Designing a nanobody against a DUF3168 protein

The target is a DUF3168 domain-containing protein from Sphingomonadales, or possibly one domain of it: MTLDDFTTTIADAIKSDPEFRSMDMPFHLGIPPADQAGKPMVPCVTLDGLLCIDDKIGTWTGNLNLWGDDMSLSFIQLSQRFLRILDGTSIVQTSGFLSRPEPENAINRSLYPVRFYITA

The starting nanobody, numbered sequentially along its chain, is: QVQLVESGGGLVQAGGSLRLSCAASGAISSIRFYTWFRQAPGKEREFVAAVLSLIPFTTYLPSVKGRFTISRDNAKNTVYLQMSSLKPEDTAVYYCGGEESPLYYTGKSKIYWGQGTQVTVSS

The two are predicted to dock like this:
Amino acid sequence: MTLDDFTTTIADAIKSDPEFRSMDMPFHLGIPPADQAGKPMVPCVTLDGLLCIDDKIGTWTGNLNLWGDDMSLSFIQLSQRFLRILDGTSIVQTSGFLSRPEPENAINRSLYPVRFYITA
Amino acid sequence: QVQLVESGGGLVQAGGSLRLSCAASGAISSIRFYTWFRQAPGKEREFVAAVLSLIPFTTYLPSVKGRFTISRDNAKNTVYLQMSSLKPEDTAVYYCGGEESPLYYTGKSKIYWGQGTQVTVSS
Repeated sequence: MTLDDFTTTIADAIKSDPEFRSMDMPFHLGIPPADQAGKPMVPCVTLDGLLCIDDKIGTWTGNLNLWGDDMSLSFIQLSQRFLRILDGTSIVQTSGFLSRPEPENAINRSLYPVRFYITA
Repeated sequence: QVQLVESGGGLVQAGGSLRLSCAASGAISSIRFYTWFRQAPGKEREFVAAVLSLIPFTTYLPSVKGRFTISRDNAKNTVYLQMSSLKPEDTAVYYCGGEESPLYYTGKSKIYWGQGTQVTVSS
């Protein structure tokens, strides 16, 4: 599985999920894109913090992030749903997620530390 | 050009089972994942299940999870929907869909649809 296949497969899994599909949930590398006023465009999923830790085996780590403007418990429920999507793919290893709200920007974030394998 | 053809619909009693088939032909290497949708009279089209092309990852409408199974036969280029423990509320026209590109970096997806197959569950 190439890095491109990995990112595409995560995006396909998001798009095939009925709840994430109904939200038209986009997937981006890096940080959420901003609108013309500079406001982060949420909801979205991002992948950042990519690190190749073993080039011979092809072991990589990174962070998947779920972003939204929902500051309530419903965002935690959505975050749990995304964890189940990731587990269901079997292409990532994750132990869970960390909630990281940014109330001054009215943005909520769940961070999923992930490990995965890429062939050269 | 992708063509999807559904078959296997019919009349079945409640509690019964039915297997729908979706034969895919044409430029199918571009299909990222397959879906089943259904539409009952007077209702909007409803997502039922999906399966990815690259990995055996499946998703389901909550009300059918545990009763329906989506699968693929790569040798026959066919997607199946195995329906069990059927209820009258499952009565609908079932459509097979194929989605071409992710929105992630290529813009808009193209969705190919079949003609539909009628499933009727009597009580």

All structures and binding outcomes here are predicted by a computer model, not measured.

The first mutant is Leu52Tyr, in the binder's CDR2, where leucine rests against Asp12 and Ala13 on a target helix. Its predicted affinity stands far below that of the parent, the best design so far. The model cannot place the mutant with confidence, probably because a tyrosine ring is too bulky to sit so close to the helix.

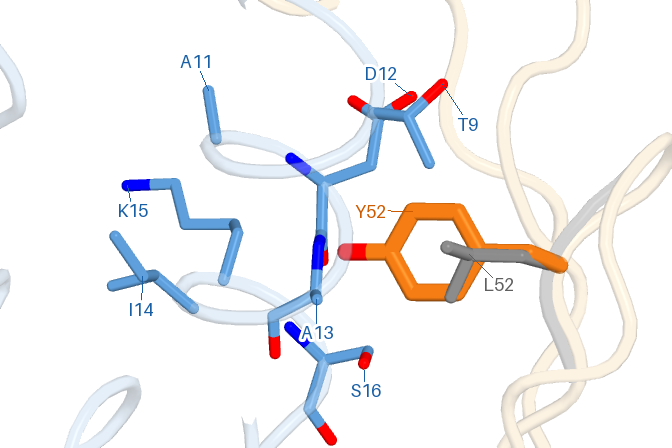
Leu52Tyr overlaid on the parent's pose near target Asp12 and Ala13, with the old side chain gray, the new one orange and target residues blue. In every panel, a dashed line is a polar contact in that particular model; a bond that most other predictions lack is treated as absent in the text.

Phe57Leu changes another CDR2 residue, whose ring lies against the target's Ala13, Ile85, Gly88 and Thr89. Predicted affinity falls steeply, and no reliable pose emerges. Leucine is hydrophobic too, but it may lack the broad, flat face needed to cover this patch.

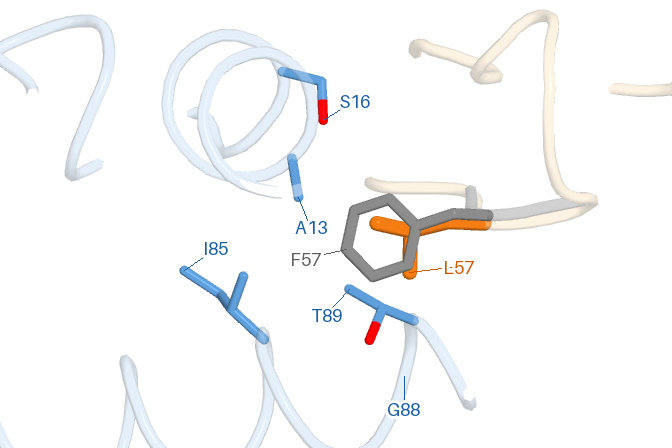
Phe57Leu with target Ala13, Ile85, Gly88 and Thr89.

Arg32His/Ile55Thr alters two loops. In CDR1, Arg32 touches target Thr8 and forms a salt bridge with Asp12, while Ile55 in CDR2 contacts target Thr9, Thr89 and Ile91. What the pair does is sharply reduce modelled binding, leaving the pose uncertain. Histidine is shorter than arginine and mostly uncharged, and threonine offers less nonpolar surface than isoleucine, so either could be responsible.

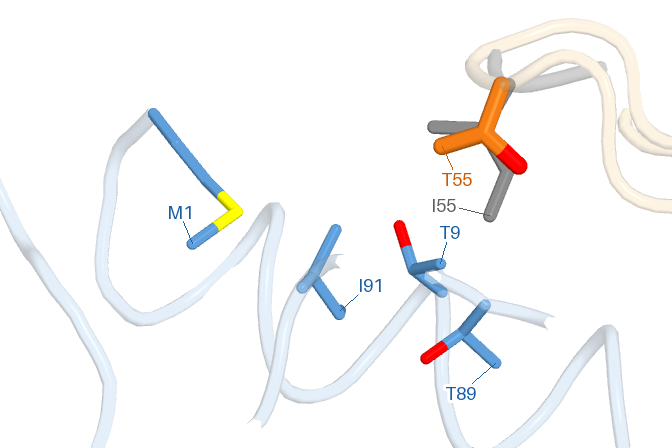
The Ile55Thr mutation with target Thr9, Thr89 and Ile91.

Phe57Ala/Thr59Arg replaces that same CDR2 phenylalanine along with Thr59, which hydrogen bonds to the backbone of target Ser16 and nestles against Ser16 and Asp17. Expected affinity ends up far below the parent's, with no trustworthy pose. Losing the ring might be enough, given the leucine result, so the arginine cannot be judged separately.

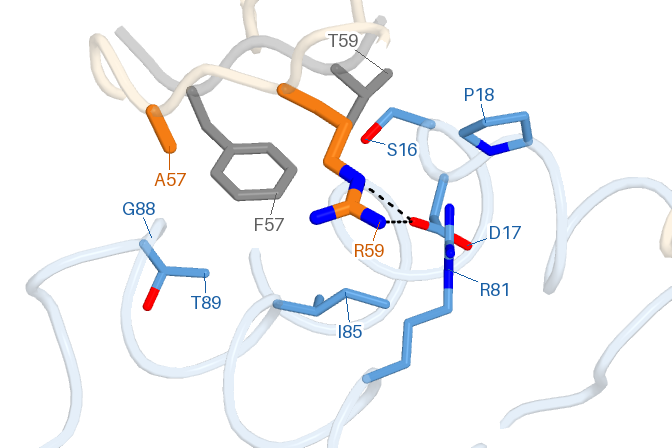
Phe57Ala/Thr59Arg with target Ser16, Asp17, Ile85, Gly88 and Thr89.

Leu54Ser modifies a CDR2 leucine that only grazes target Thr9. Predicted affinity rises, and this mutant becomes the parent. Ser54 hydrogen bonds to Thr9, so the likely gain comes from trading an underused hydrophobic side chain for a small hydroxyl that suits its polar neighbor.

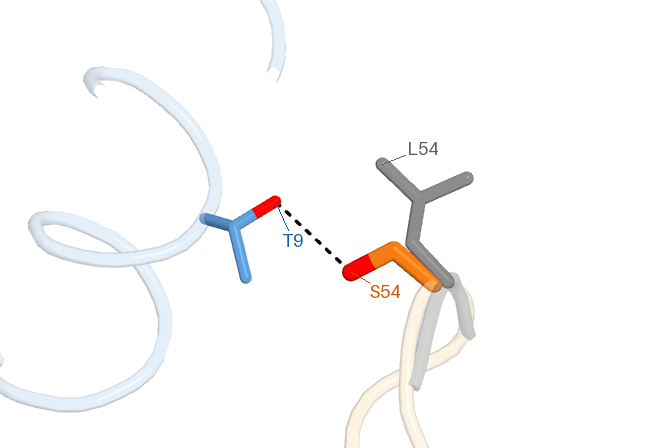
Leu54Ser beside target Thr9.

Phe33Ile is in CDR1, where the parent's ring leans on target Lys15 and Ser16. The mutation boosts modelled binding and is carried forward. Ile33 sits against Asp12 and Lys15, while the binder's Arg32 gains a hydrogen bond to target Thr9 and its framework Phe47 reaches target Arg21. A more compact hydrophobic residue may let the surrounding surface settle closer.

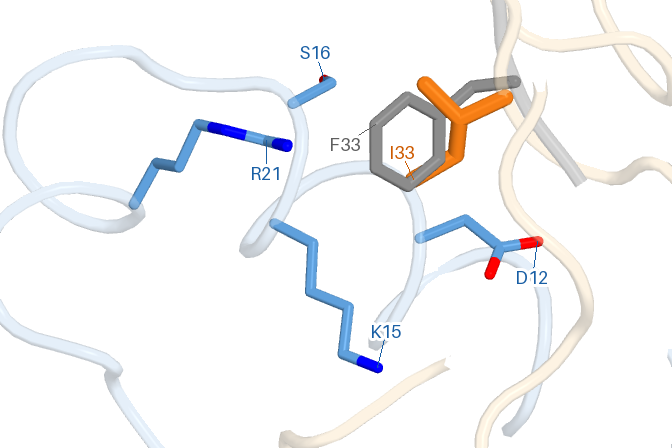
Phe33Ile with target Asp12, Lys15, Ser16 and Arg21.

Gly107Asp adds a side chain in CDR3, at a glycine whose backbone hydrogen bonds to target Lys15. Computed affinity comes out far below the parent's. Rather than pairing with the lysine, Asp107 makes no lasting contact. The pose shifts, and binder Ser54 and Ile55 lose target Thr9 and Ile91, respectively. Perhaps the loop needs a backbone shape that glycine adopts more easily.

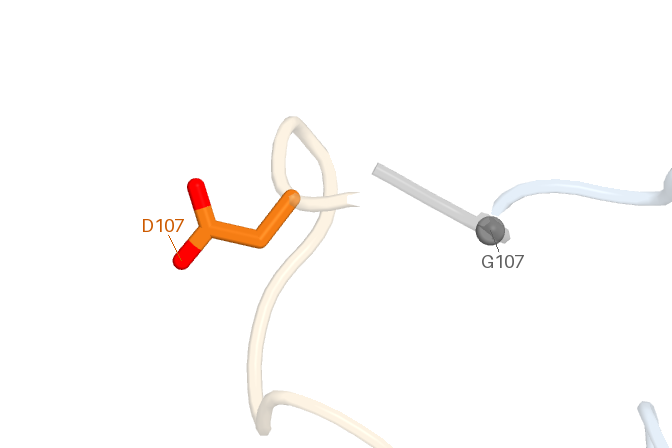
Gly107Asp, with the parent overlaid on the new pose and no target residue near enough to draw.

Ser109Gly removes a nearby CDR3 side chain that just brushes target Lys15. Predicted affinity holds about steady, and the parent stays. Gly109 has no persistent contact, and the hydrogen bonds from binder Arg32 to Thr9 and from Gly107 to Lys15 disappear. Neither seems essential, which suggests that the trouble with Asp107 goes beyond a lost bond.

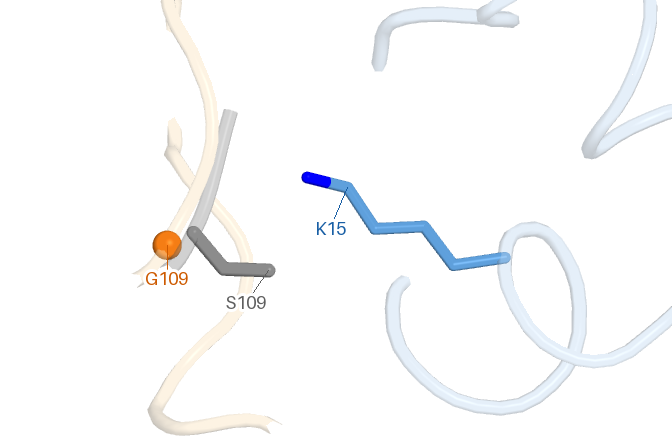
Ser109Gly near target Lys15.

Ile28Thr/Ile31Val changes two CDR1 residues with no regular contact with the target. The pair leaves modelled binding much as it was and is not kept. The new residues also stay off the target, which probably explains the tolerance, although binder Arg32 again lets go of Thr9.

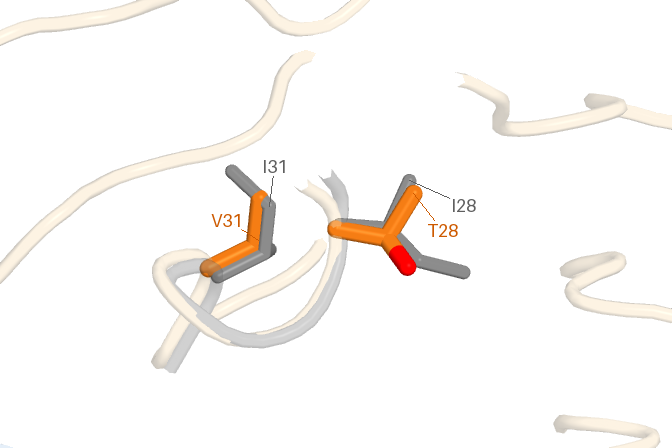
Ile28Thr/Ile31Val, with no target residue close enough to show.

Leu52Gly strips away the CDR2 side chain that meets target Asp12 and Ala13. Expected affinity lands far below the parent's, and the pose is unresolved. Glycine presumably leaves a gap and loosens the loop. Taken with tyrosine, this suggests the site needs filling, but only to a certain size.

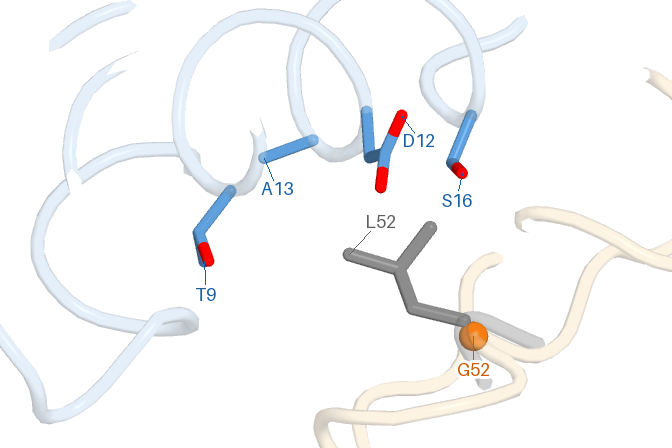
Leu52Gly with target Asp12 and Ala13.

Thr59Asp changes, this time alone, the CDR2 threonine that contacts target Asp17 and bonds to the Ser16 backbone. Predicted affinity drops a long way, and the model finds no convincing placement. Aspartate lacks the hydroxyl donor and would put a negative charge beside Asp17, both plausible costs.

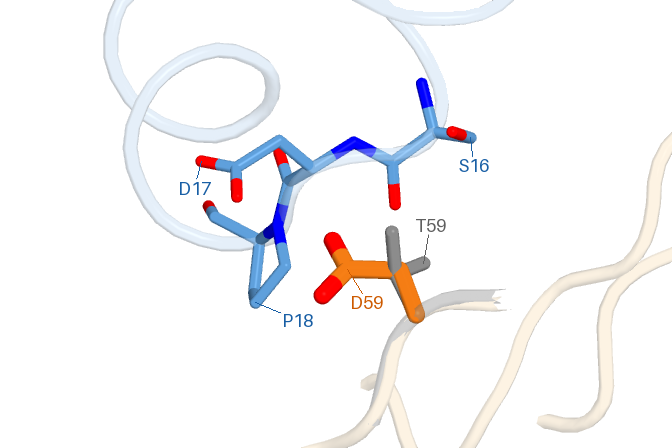
Thr59Asp overlaid on the parent's pose beside target Ser16, Asp17 and Pro18.

Ile33Asp puts an acid where the CDR1 isoleucine touches target Asp12 and Lys15. It greatly weakens modelled binding and yields no dependable pose. Lys15 might offer a salt bridge, but Asp12 would repel the new charge. Since phenylalanine and isoleucine both work in the model, the position appears to need nonpolar packing.

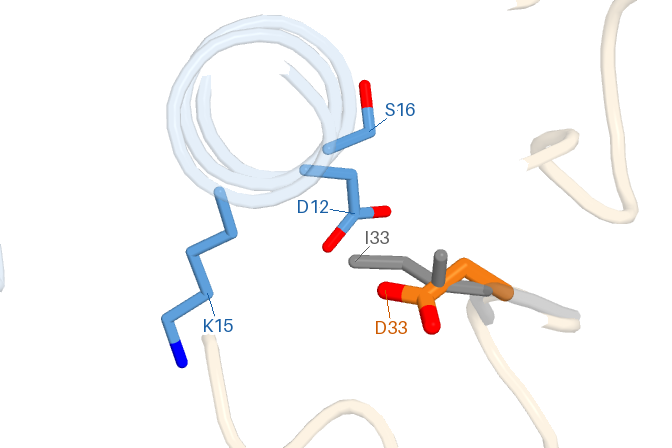
Ile33Asp overlaid on the parent's pose near target Asp12, Lys15 and Ser16.

Leu52Trp brings the largest side chain to the CDR2 position facing target Asp12 and Ala13. Computed affinity sits far below the parent's, again without a settled pose. Crowding is the likely cause, and leucine's middling size looks a better match than either aromatic or glycine.

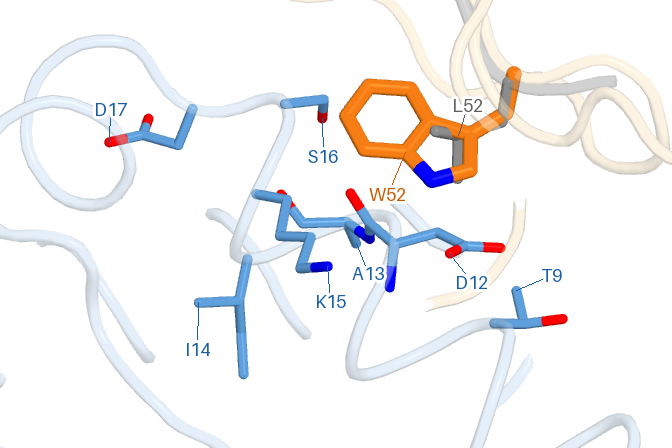
Leu52Trp overlaid on the parent's pose near target Asp12, Ala13 and Ser16.

Tyr105Arg replaces a CDR3 ring that lies along target Phe27, His28 and Leu29. Predicted affinity falls heavily. Arg105 finds no stable partner, and binder Arg32 and Ser54 both lose their hydrogen bonds to Thr9. A flexible, charged chain seems a poor substitute for a ring on this largely aromatic and nonpolar stretch.

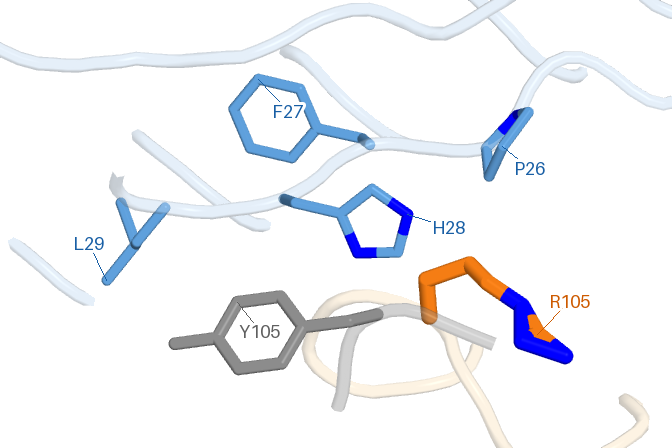
Tyr105Arg with target Phe27, His28 and Leu29.

Glu99Asp shortens the CDR3 acid that forms a salt bridge with target Arg21. This reduces modelled binding, though less drastically. Asp99 bridges to both Lys15 and Arg21, and binder Ile33 picks up Ser16, but Phe47 loses Arg21, Gly107 its bond to Lys15, and Arg32 its bond to Thr9. The shorter reach may rearrange these basic target residues at a cost that the added salt bridge cannot repay.

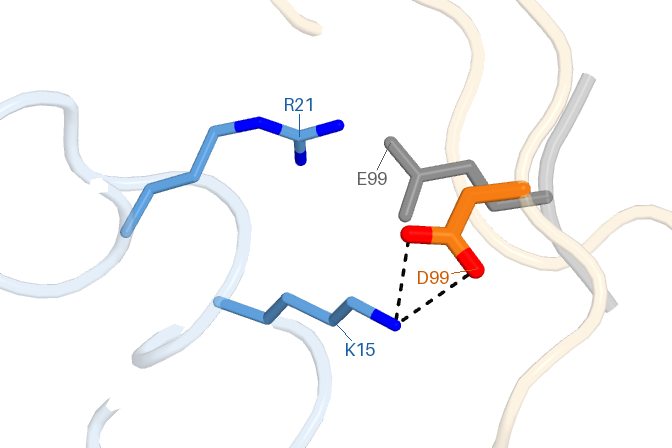
Glu99Asp with target Lys15 and Arg21.

Ile28Thr/Ser101Gly combines a CDR1 position away from the interface with a CDR3 serine in faint contact with target Thr8. Predicted affinity stands above the parent's, and both mutations are kept. Thr28 remains off the target, and Gly101 only skims Asp12. The gains are elsewhere in CDR3: Pro102 meets target Asp12, Tyr104 hydrogen bonds to the Thr8 backbone, and Lys108 reaches Asp24, while Arg32 in CDR1 gives up its bond to Thr9. Glycine may free the loop to fit better, but neither mutation is tested alone, so the credit belongs to the pair.

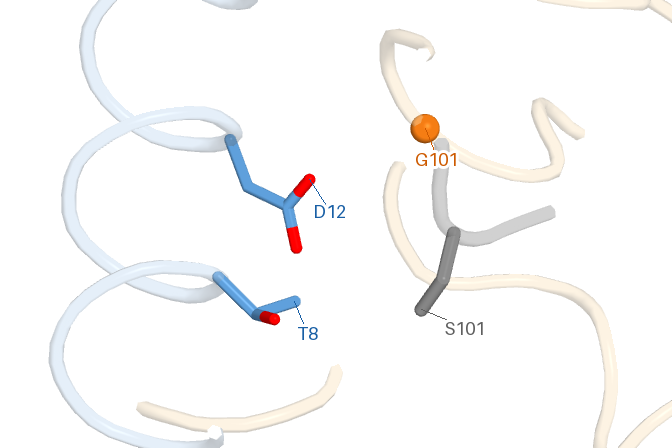
The Ser101Gly mutation with target Thr8 and Asp12.

Ile55Tyr enlarges the CDR2 residue resting on target Thr9, Thr89 and Ile91. Expected affinity falls a great deal. Tyr55 keeps Thr9 and Ile91 but not Thr89. Binder Ser54 and Tyr104 lose their hydrogen bonds to Thr9 and the Thr8 backbone, and Pro102 comes off Lys15. The long ring may pry the binder away from the helix.

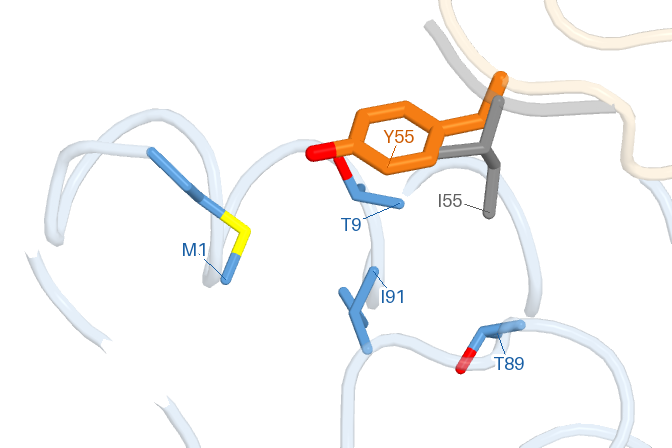
Ile55Tyr with target Thr9, Thr89 and Ile91.

Phe57Pro removes the CDR2 ring that covers target Ala13, Ile85, Gly88 and Thr89. It cuts modelled binding severely, and no clear pose is found. Proline could distort the backbone, but like leucine and alanine it also lacks the wide aromatic surface, which is the simplest shared explanation.

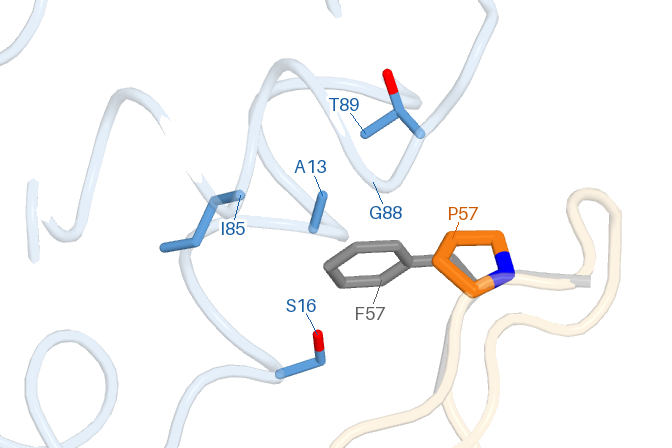
Phe57Pro overlaid on the parent's pose near target Ala13, Ile85, Gly88 and Thr89.

The best design overall carries Ile28Thr/Phe33Ile/Leu54Ser/Ser101Gly. It is predicted to bind far better than the starting nanobody, with a confidently modelled interface, and its sequence is: QVQLVESGGGLVQAGGSLRLSCAASGATSSIRIYTWFRQAPGKEREFVAAVLSSIPFTTYLPSVKGRFTISRDNAKNTVYLQMSSLKPEDTAVYYCGGEEGPLYYTGKSKIYWGQGTQVTVSS

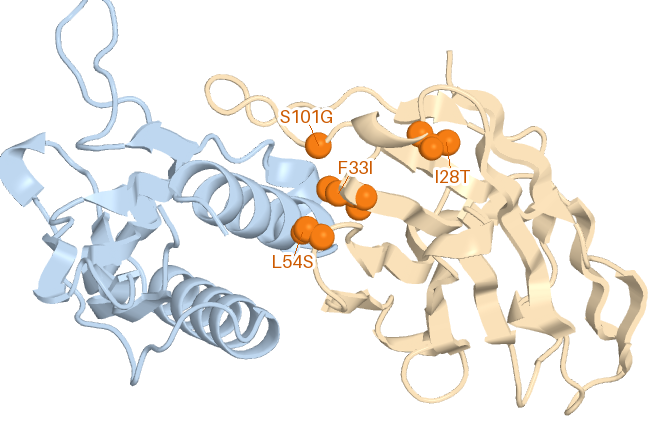
The final complex, with the target pale blue, the binder pale orange and the side chains that differ from the start as orange spheres.

The predictions favor a binder that fits closely along the target helix from Thr7 to Ser16 and covers the neighboring patch of Ile85, Gly88, Thr89 and Ile91. CDR2 looks particularly exacting. It does best with medium-sized aliphatic residues at 52 and 55, phenylalanine at 57, and small hydroxyl residues at 54 and 59 to bond with target Thr9 and the Ser16 backbone. In CDR1, a compact hydrophobic residue is preferred at 33, beside an Arg32 that pairs with target Asp12.

In CDR3, the model favors glutamate at 99 to reach target Arg21, tyrosine at 105 against His28, and glycine at 107, with Gly101 helpful at least alongside Thr28. Binder Pro102 and Tyr104 on the helix, Lys108 paired with target Asp24, and framework Phe37 and Phe47 against Arg21 round out the interface, though none is tested by mutation.

The predictions argue against bulky rings at binder positions 52 and 55, shrinking 52 or 57, arginine at 105, and aspartate at 33, 59, 99 or 107, even with an opposite charge nearby. Among these mutants, the gains come from adjusting loosely engaged residues and refining nonpolar fit while leaving the main anchors in place.